Researcher: A tryptophan in a loop marks this site on a DUF3509 domain-containing protein from Pseudomonadaceae.

The target sequence is: MQFEYDNENLMMALELYKNKRIAIQLTCETGEPYSVLTTNIVDAVLADDEVCISDWNHPADLLEVVLASGRFEDTLAKRRTGFVDAPVWRIKCPELLAEIARLRS

The starting nanobody, numbered sequentially rather than by an antibody scheme, is: ELQLVESGGGLVQAGGSLTVSCAASGFVFRNFPMHWSRQAPGKERELVATIYGNGITLYADTVKGRFTISRDNAKNTLYLQMNSLKPEDTAMYYCARPNVLDDDYLYWGQGTQVTVSG

The predicted pose of the binder on its target:
Amino acid sequence: MQFEYDNENLMMALELYKNKRIAIQLTCETGEPYSVLTTNIVDAVLADDEVCISDWNHPADLLEVVLASGRFEDTLAKRRTGFVDAPVWRIKCPELLAEIARLRS
Amino acid sequence: ELQLVESGGGLVQAGGSLTVSCAASGFVFRNFPMHWSRQAPGKERELVATIYGNGITLYADTVKGRFTISRDNAKNTLYLQMNSLKPEDTAMYYCARPNVLDDDYLYWGQGTQVTVSG
């Protein structure tokens, strides 16, 4: 799954954390790790299609680009981890949802 | 290939100061949280300090007020300024970055030795 940001093509890679929650990382076209979009707050209550976002590690305009693509919906909920609150997003993209179902099968 | 290379360790008297550094490569440094950890002889590794991409810092109670973590994103370099050093600060100091899939699992450098005498 690709998208453009700041004249770069970034790849969205889905995996599962050890507790089976959704992990989303961003990589450069070169394969170099760009960031981890999600954070795994083990104590947080989430629906199966929800993720916590590590917005403290990302430029705000990157997160705006990702939301504008329509692949995610900002639920406006937050979950606490240490001294920061993570936004909760819902996954809307059918391609991402199909990949999640595959990873969980 | 992810690499973390610590440097700047040495021998210092109690009450003295020292800065250790970590050169990072193989990932887009500015977008990852970074840690300093340490391991004294015969003890488990201890998280010392954390700095996030947005600059928020956290410290272990044992070093609060004495140590400062910082980063230079233009140079892909992590720093730990250590002041008011005590003999119990003697340890191998490690630069670390979290694993994507397991926040408790960290990638580590080779470490740099800090020895506080007196």

Modeller: All structures and outcomes here are computed predictions, not laboratory measurements. Each variant is compared with the template, the best design so far.

Researcher: What does Leu58Phe do in the binder's CDR2?

Modeller: Predicted binding is about the same, so leucine stays. Both side chains rest against the target's Phe83, and pairing two aromatic rings brings no evident advantage.

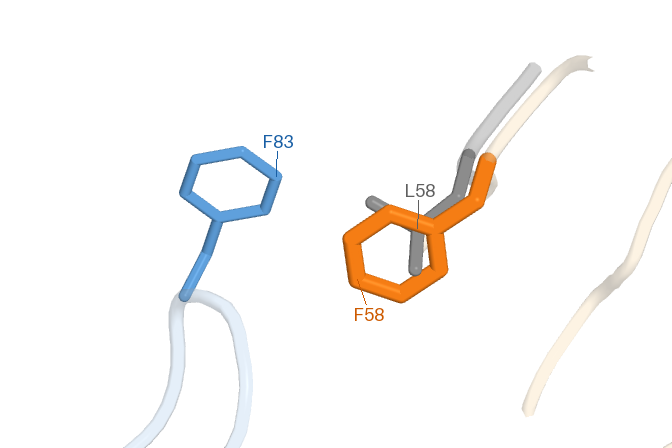
Leu58Phe beside target Phe83, with the old side chain gray, the new one orange and the target blue. Each close-up shows one of several predicted models, with close polar atoms joined by dashes; the text goes by what most predictions agree on, which may be fewer bonds.

Researcher: And Val28Ile, in CDR1?

Modeller: That variant is predicted to bind more weakly. Isoleucine keeps valine's backbone hydrogen bond with target Pro33 and its contact with Tyr34, and also reaches target Cys28. The extra methyl group may crowd an already snug fit.

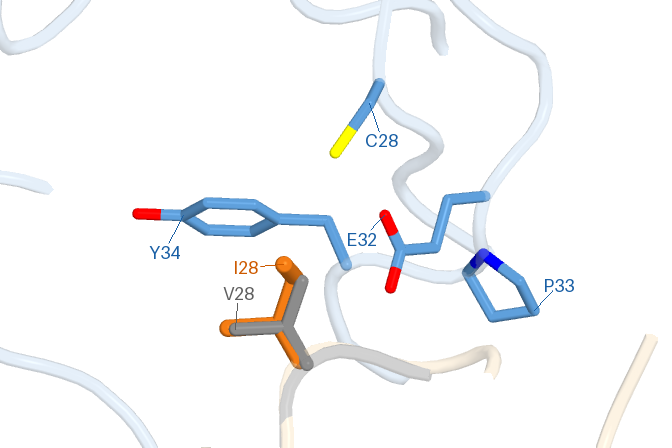
Val28Ile with target Cys28, Pro33 and Tyr34.

Researcher: What about Asn31Gln in CDR1 with Gly53Leu in CDR2?

Modeller: Together they give a design predicted to bind much more weakly. In the template, Asn31 hydrogen-bonds to the backbone of target Tyr34, and the Gly53 backbone bonds to target Asn57. The variant cannot be placed reliably. Longer side chains might disturb either bond, but neither change can be singled out.

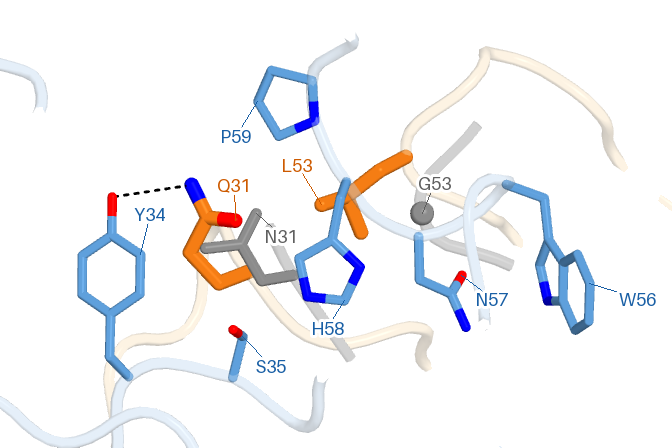
Asn31Gln and Gly53Leu with target Tyr34, Ser35, Trp56 and Asn57.

Researcher: How does Phe27His in CDR1 fare alongside Tyr52Ile in CDR2?

Modeller: It is predicted to bind far more weakly, and the binder sits differently. Phe27 lies against target Pro33 and makes a backbone hydrogen bond to target Glu32, whereas histidine finds no stable partner. Binder position 52 shifts from the target's Trp56 to its Asn57. Either change could drive the rearrangement.

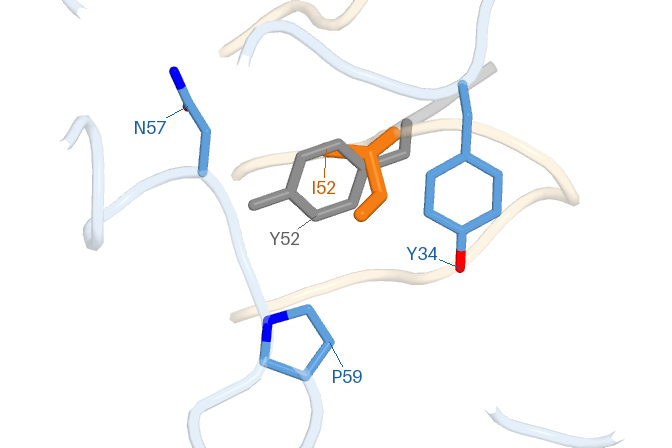
Tyr52Ile near target Tyr34, Asn57 and Pro59, with the old binder laid onto the new pose.

Researcher: In CDR3, what comes of Leu101Ile?

Modeller: Modelled binding hardly moves, and the template stands. Both isomers touch target Glu15, so the position of the branch seems unimportant.

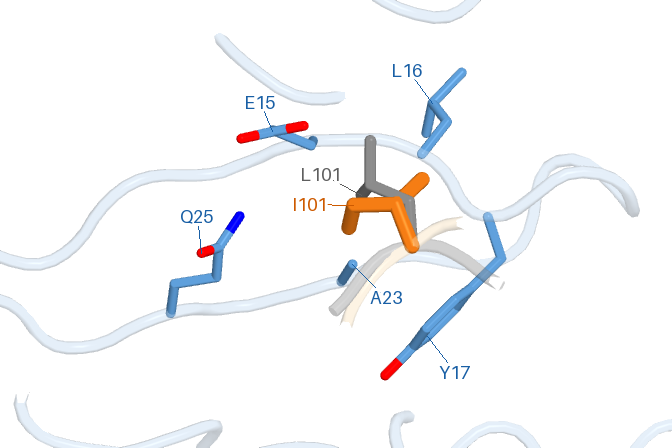
Leu101Ile with target Glu15, Tyr17 and Ala23.

Researcher: Suppose Phe32Tyr in CDR1 is combined with Leu101Lys.

Modeller: The nanobody is then expected to bind more weakly. Tyrosine keeps phenylalanine's contacts with target Pro33, Tyr34 and Ser35 and adds Val36, while binder Asp103 gains contact with target Tyr17. Lysine touches target Glu15 as leucine does, with no salt bridge despite their opposite charges. These contacts don't explain the loss.

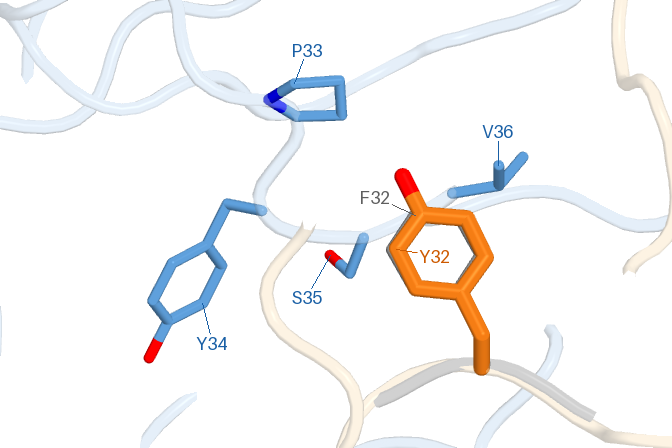
Phe32Tyr against target Pro33, Tyr34, Ser35 and Val36.

Researcher: And tryptophan at both positions, Phe32Trp and Leu101Trp?

Modeller: This too is predicted to bind more weakly. The old contacts persist, binder Trp32 adds target Val36 and a hydrogen bond to the Tyr34 backbone, and binder Trp101 adds target Ala23. Accommodating one or both large rings may cost more than the new contacts return.

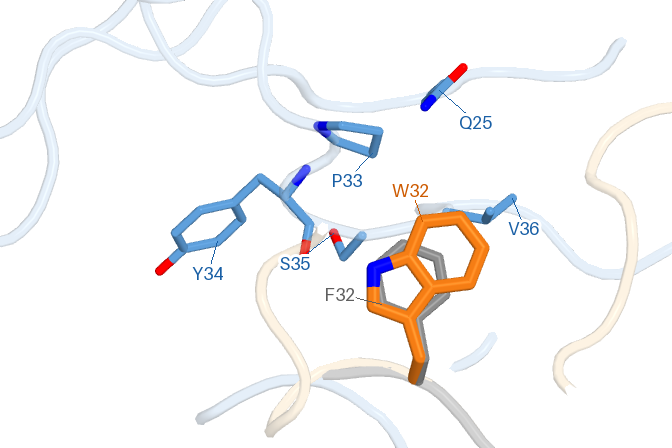
Phe32Trp with target Pro33, Tyr34, Ser35 and Val36.

Researcher: What does Tyr52Leu do?

Modeller: It is predicted to bind much more tightly, and this variant becomes the template. Leucine lies against target Trp56 just as tyrosine does, so the contacts alone don't explain the gain. A smaller, nonpolar side chain may fit the indole ring better. The earlier isoleucine branches differently and comes with Phe27His, so it is no clean test of that idea.

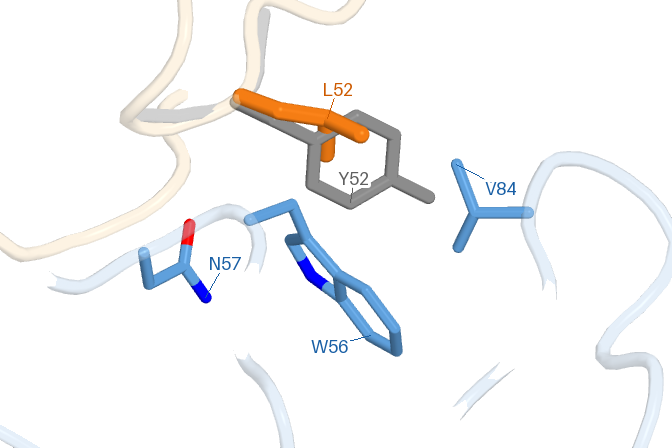
Tyr52Leu with target Trp56, Asn57 and Val84.

Researcher: With Leu52 carried forward, what about Phe27Lys?

Modeller: The prediction is that it binds far more weakly, with no dependable placement on the target. A flexible, charged chain probably cannot replace the flat ring against target Pro33, even with the target's acidic Glu32 nearby.

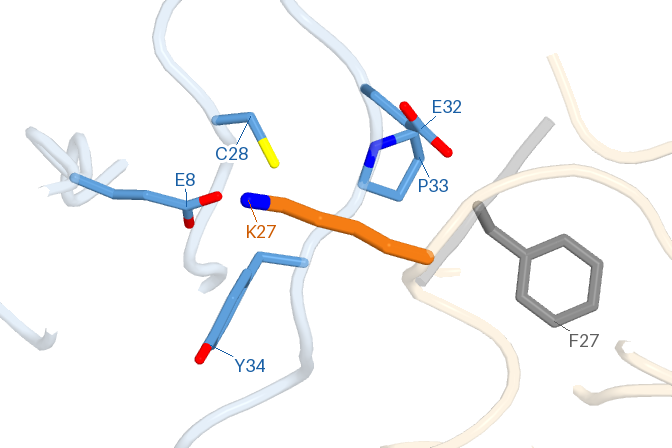
Phe27Lys laid onto the earlier design's pose, near target Glu32, Pro33 and Tyr34.

Researcher: How about Asn31Phe with Leu101Lys?

Modeller: That pair is modelled as binding much more weakly. Phenylalanine retains contact with target Tyr34 and Ser35 and reaches Pro59, but loses asparagine's hydrogen bond to the target backbone. Lysine again simply takes leucine's place against target Glu15.

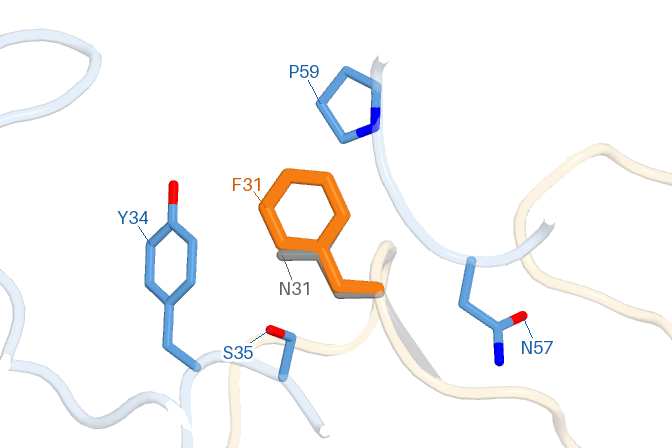
Asn31Phe with target Tyr34, Ser35 and Pro59.

Researcher: And Asn31Leu by itself?

Modeller: It is also predicted to bind much more weakly. Leucine touches target Tyr34, Ser35 and now Pro59, and binder Phe32 gains target Val36, but the hydrogen bond to Tyr34 disappears. This single change suggests that extra nonpolar contact cannot make up for depriving a backbone group of its partner.

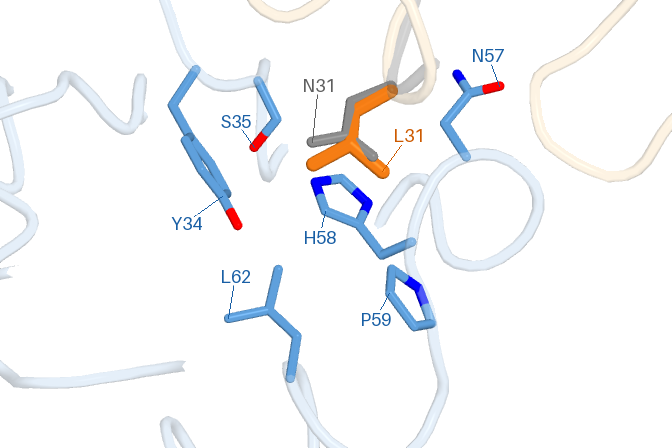
Asn31Leu with target Tyr34, Ser35 and Pro59.

Researcher: What follows from Phe27Asn plus Gly53Ile?

Modeller: The variant is expected to bind far more weakly, and no trustworthy arrangement emerges. It removes the ring beside target Pro33 and adds bulk where the binder's backbone bonds to target Asn57. Either might be responsible.

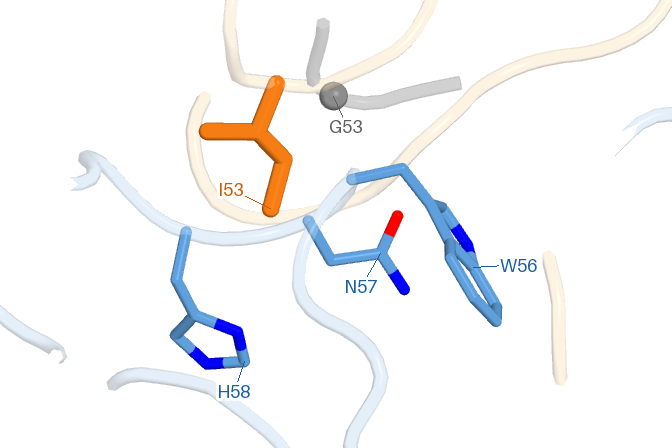
Gly53Ile beside target Trp56, Asn57 and His58.

Researcher: Does Pro33Ala, in the binder's own CDR1, make a difference?

Modeller: Predicted binding is essentially unchanged, and proline stays. Either residue only grazes target Asn57, so little seems to depend on that contact.

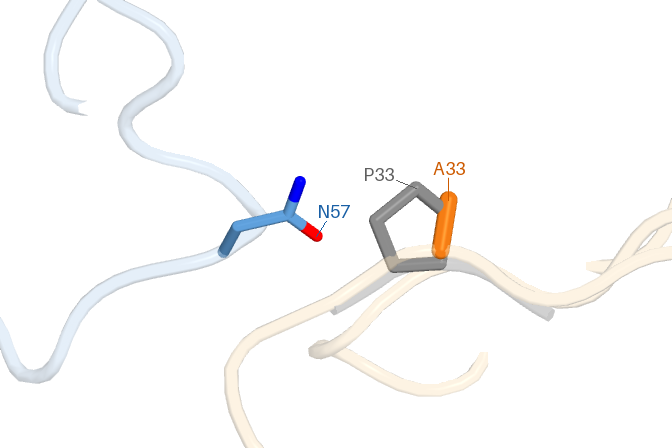
Binder Pro33Ala near target Asn57.

Researcher: What of Gly26Asp with Phe27Pro, in the same loop?

Modeller: With both, the nanobody is predicted to bind much more weakly, and its position is uncertain. In the template, Gly26 just brushes target Glu32 and Pro33. Aspartate could repel that glutamate, while proline removes the aromatic ring and constrains a backbone that hydrogen-bonds to the target. Their effects can't be separated.

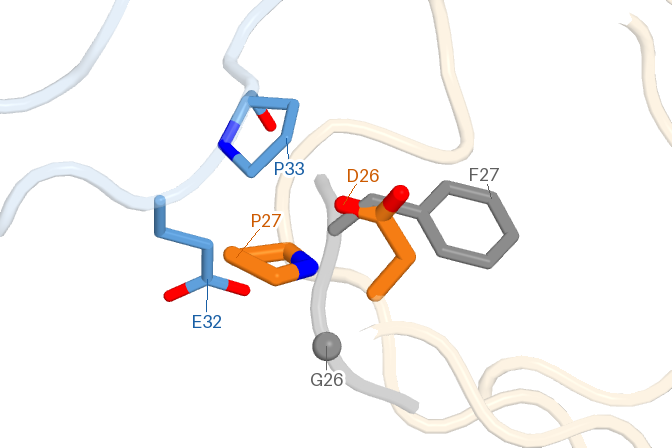
Gly26Asp and Phe27Pro laid onto the earlier design's pose, beside target Glu32 and Pro33.

Researcher: How does Leu58Phe behave now that the template has Leu52?

Modeller: It is again predicted to bind about as tightly as the template, and isn't kept. Both residues still meet target Phe83, which appears to accept either hydrophobic partner.

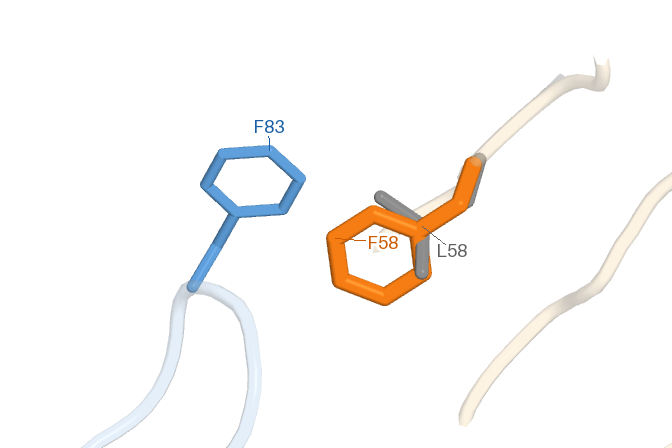
Leu58Phe next to target Phe83.

Researcher: And Phe27Arg?

Modeller: Arginine leaves the design predicted to bind far more weakly, without a credible docked position. As with lysine, any attraction to target Glu32 apparently fails to compensate for losing the ring against target Pro33.

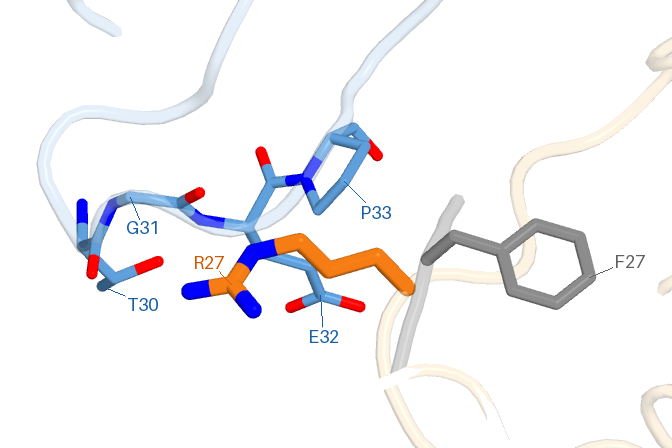
Phe27Arg laid onto the earlier design's pose, near target Thr30, Glu32 and Pro33.

Researcher: What happens with Val100Pro and Asp103Glu in CDR3?

Modeller: This variant is predicted to bind more tightly, and both changes are kept. Proline preserves valine's contacts with target Gln25 and Val36 and may stiffen the loop. Aspartate only skims target Asn40 and Val42, whereas glutamate, one carbon longer, rests against target Thr39 and hydrogen-bonds to it and to the Asn40 backbone. That reach plausibly helps, though neither change is tested alone.

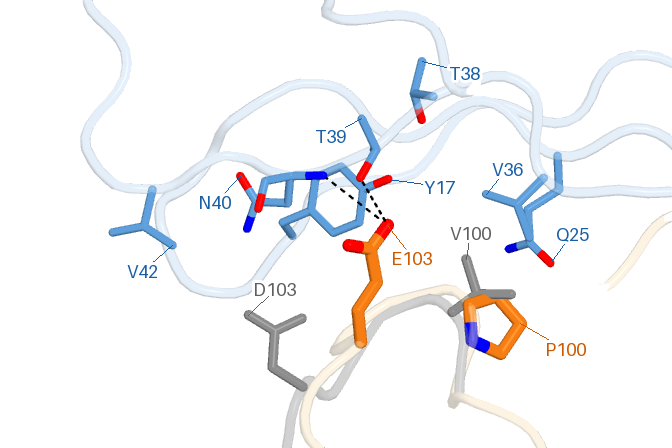
Val100Pro and Asp103Glu with target Gln25, Val36, Thr39 and Asn40.

Researcher: Which design is best overall?

Modeller: The one carrying Tyr52Leu, Val100Pro and Asp103Glu. It is predicted to bind much more tightly than the starting nanobody, and its interface is modelled with confidence.

Its sequence is: ELQLVESGGGLVQAGGSLTVSCAASGFVFRNFPMHWSRQAPGKERELVATILGNGITLYADTVKGRFTISRDNAKNTLYLQMNSLKPEDTAMYYCARPNPLDEDYLYWGQGTQVTVSG

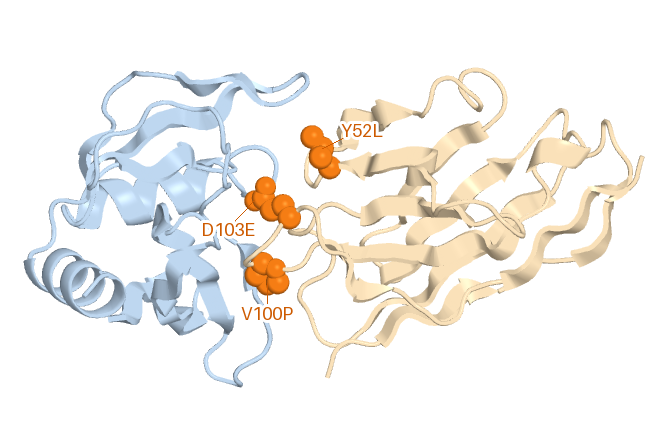
The final complex, with the target pale blue, the binder pale orange and side chains that differ from the start as orange spheres.

Researcher: So what does this target want from a binder?

Modeller: Along the target's Glu32 to Ser35, the predictions favor CDR1 as it starts: an aromatic Phe27, a compact Val28 bonded backbone to backbone, a hydrogen-bonding Asn31, and probably Phe32.

In CDR2, they favor leucine over tyrosine at 52 against target Trp56, and accept leucine or phenylalanine at 58. The binder's Gly53 and Asn54 supply backbone hydrogen bonds, although glycine is only replaced in pairs of changes and asparagine is never varied.

In CDR3, they favor Pro100 together with Glu103, whose side chain reaches target Thr39 and Asn40. Leucine or isoleucine serves at 101, and the unvaried Asp102 forms a salt bridge with target Lys18.

The predictions argue against positive charge at binder position 27, extra bulk at 28 and nonpolar replacements at 31, and less certainly against larger residues at 32, 53 and 101. Added contact is no guarantee of tighter predicted binding, particularly when it costs a hydrogen bond to the target's backbone.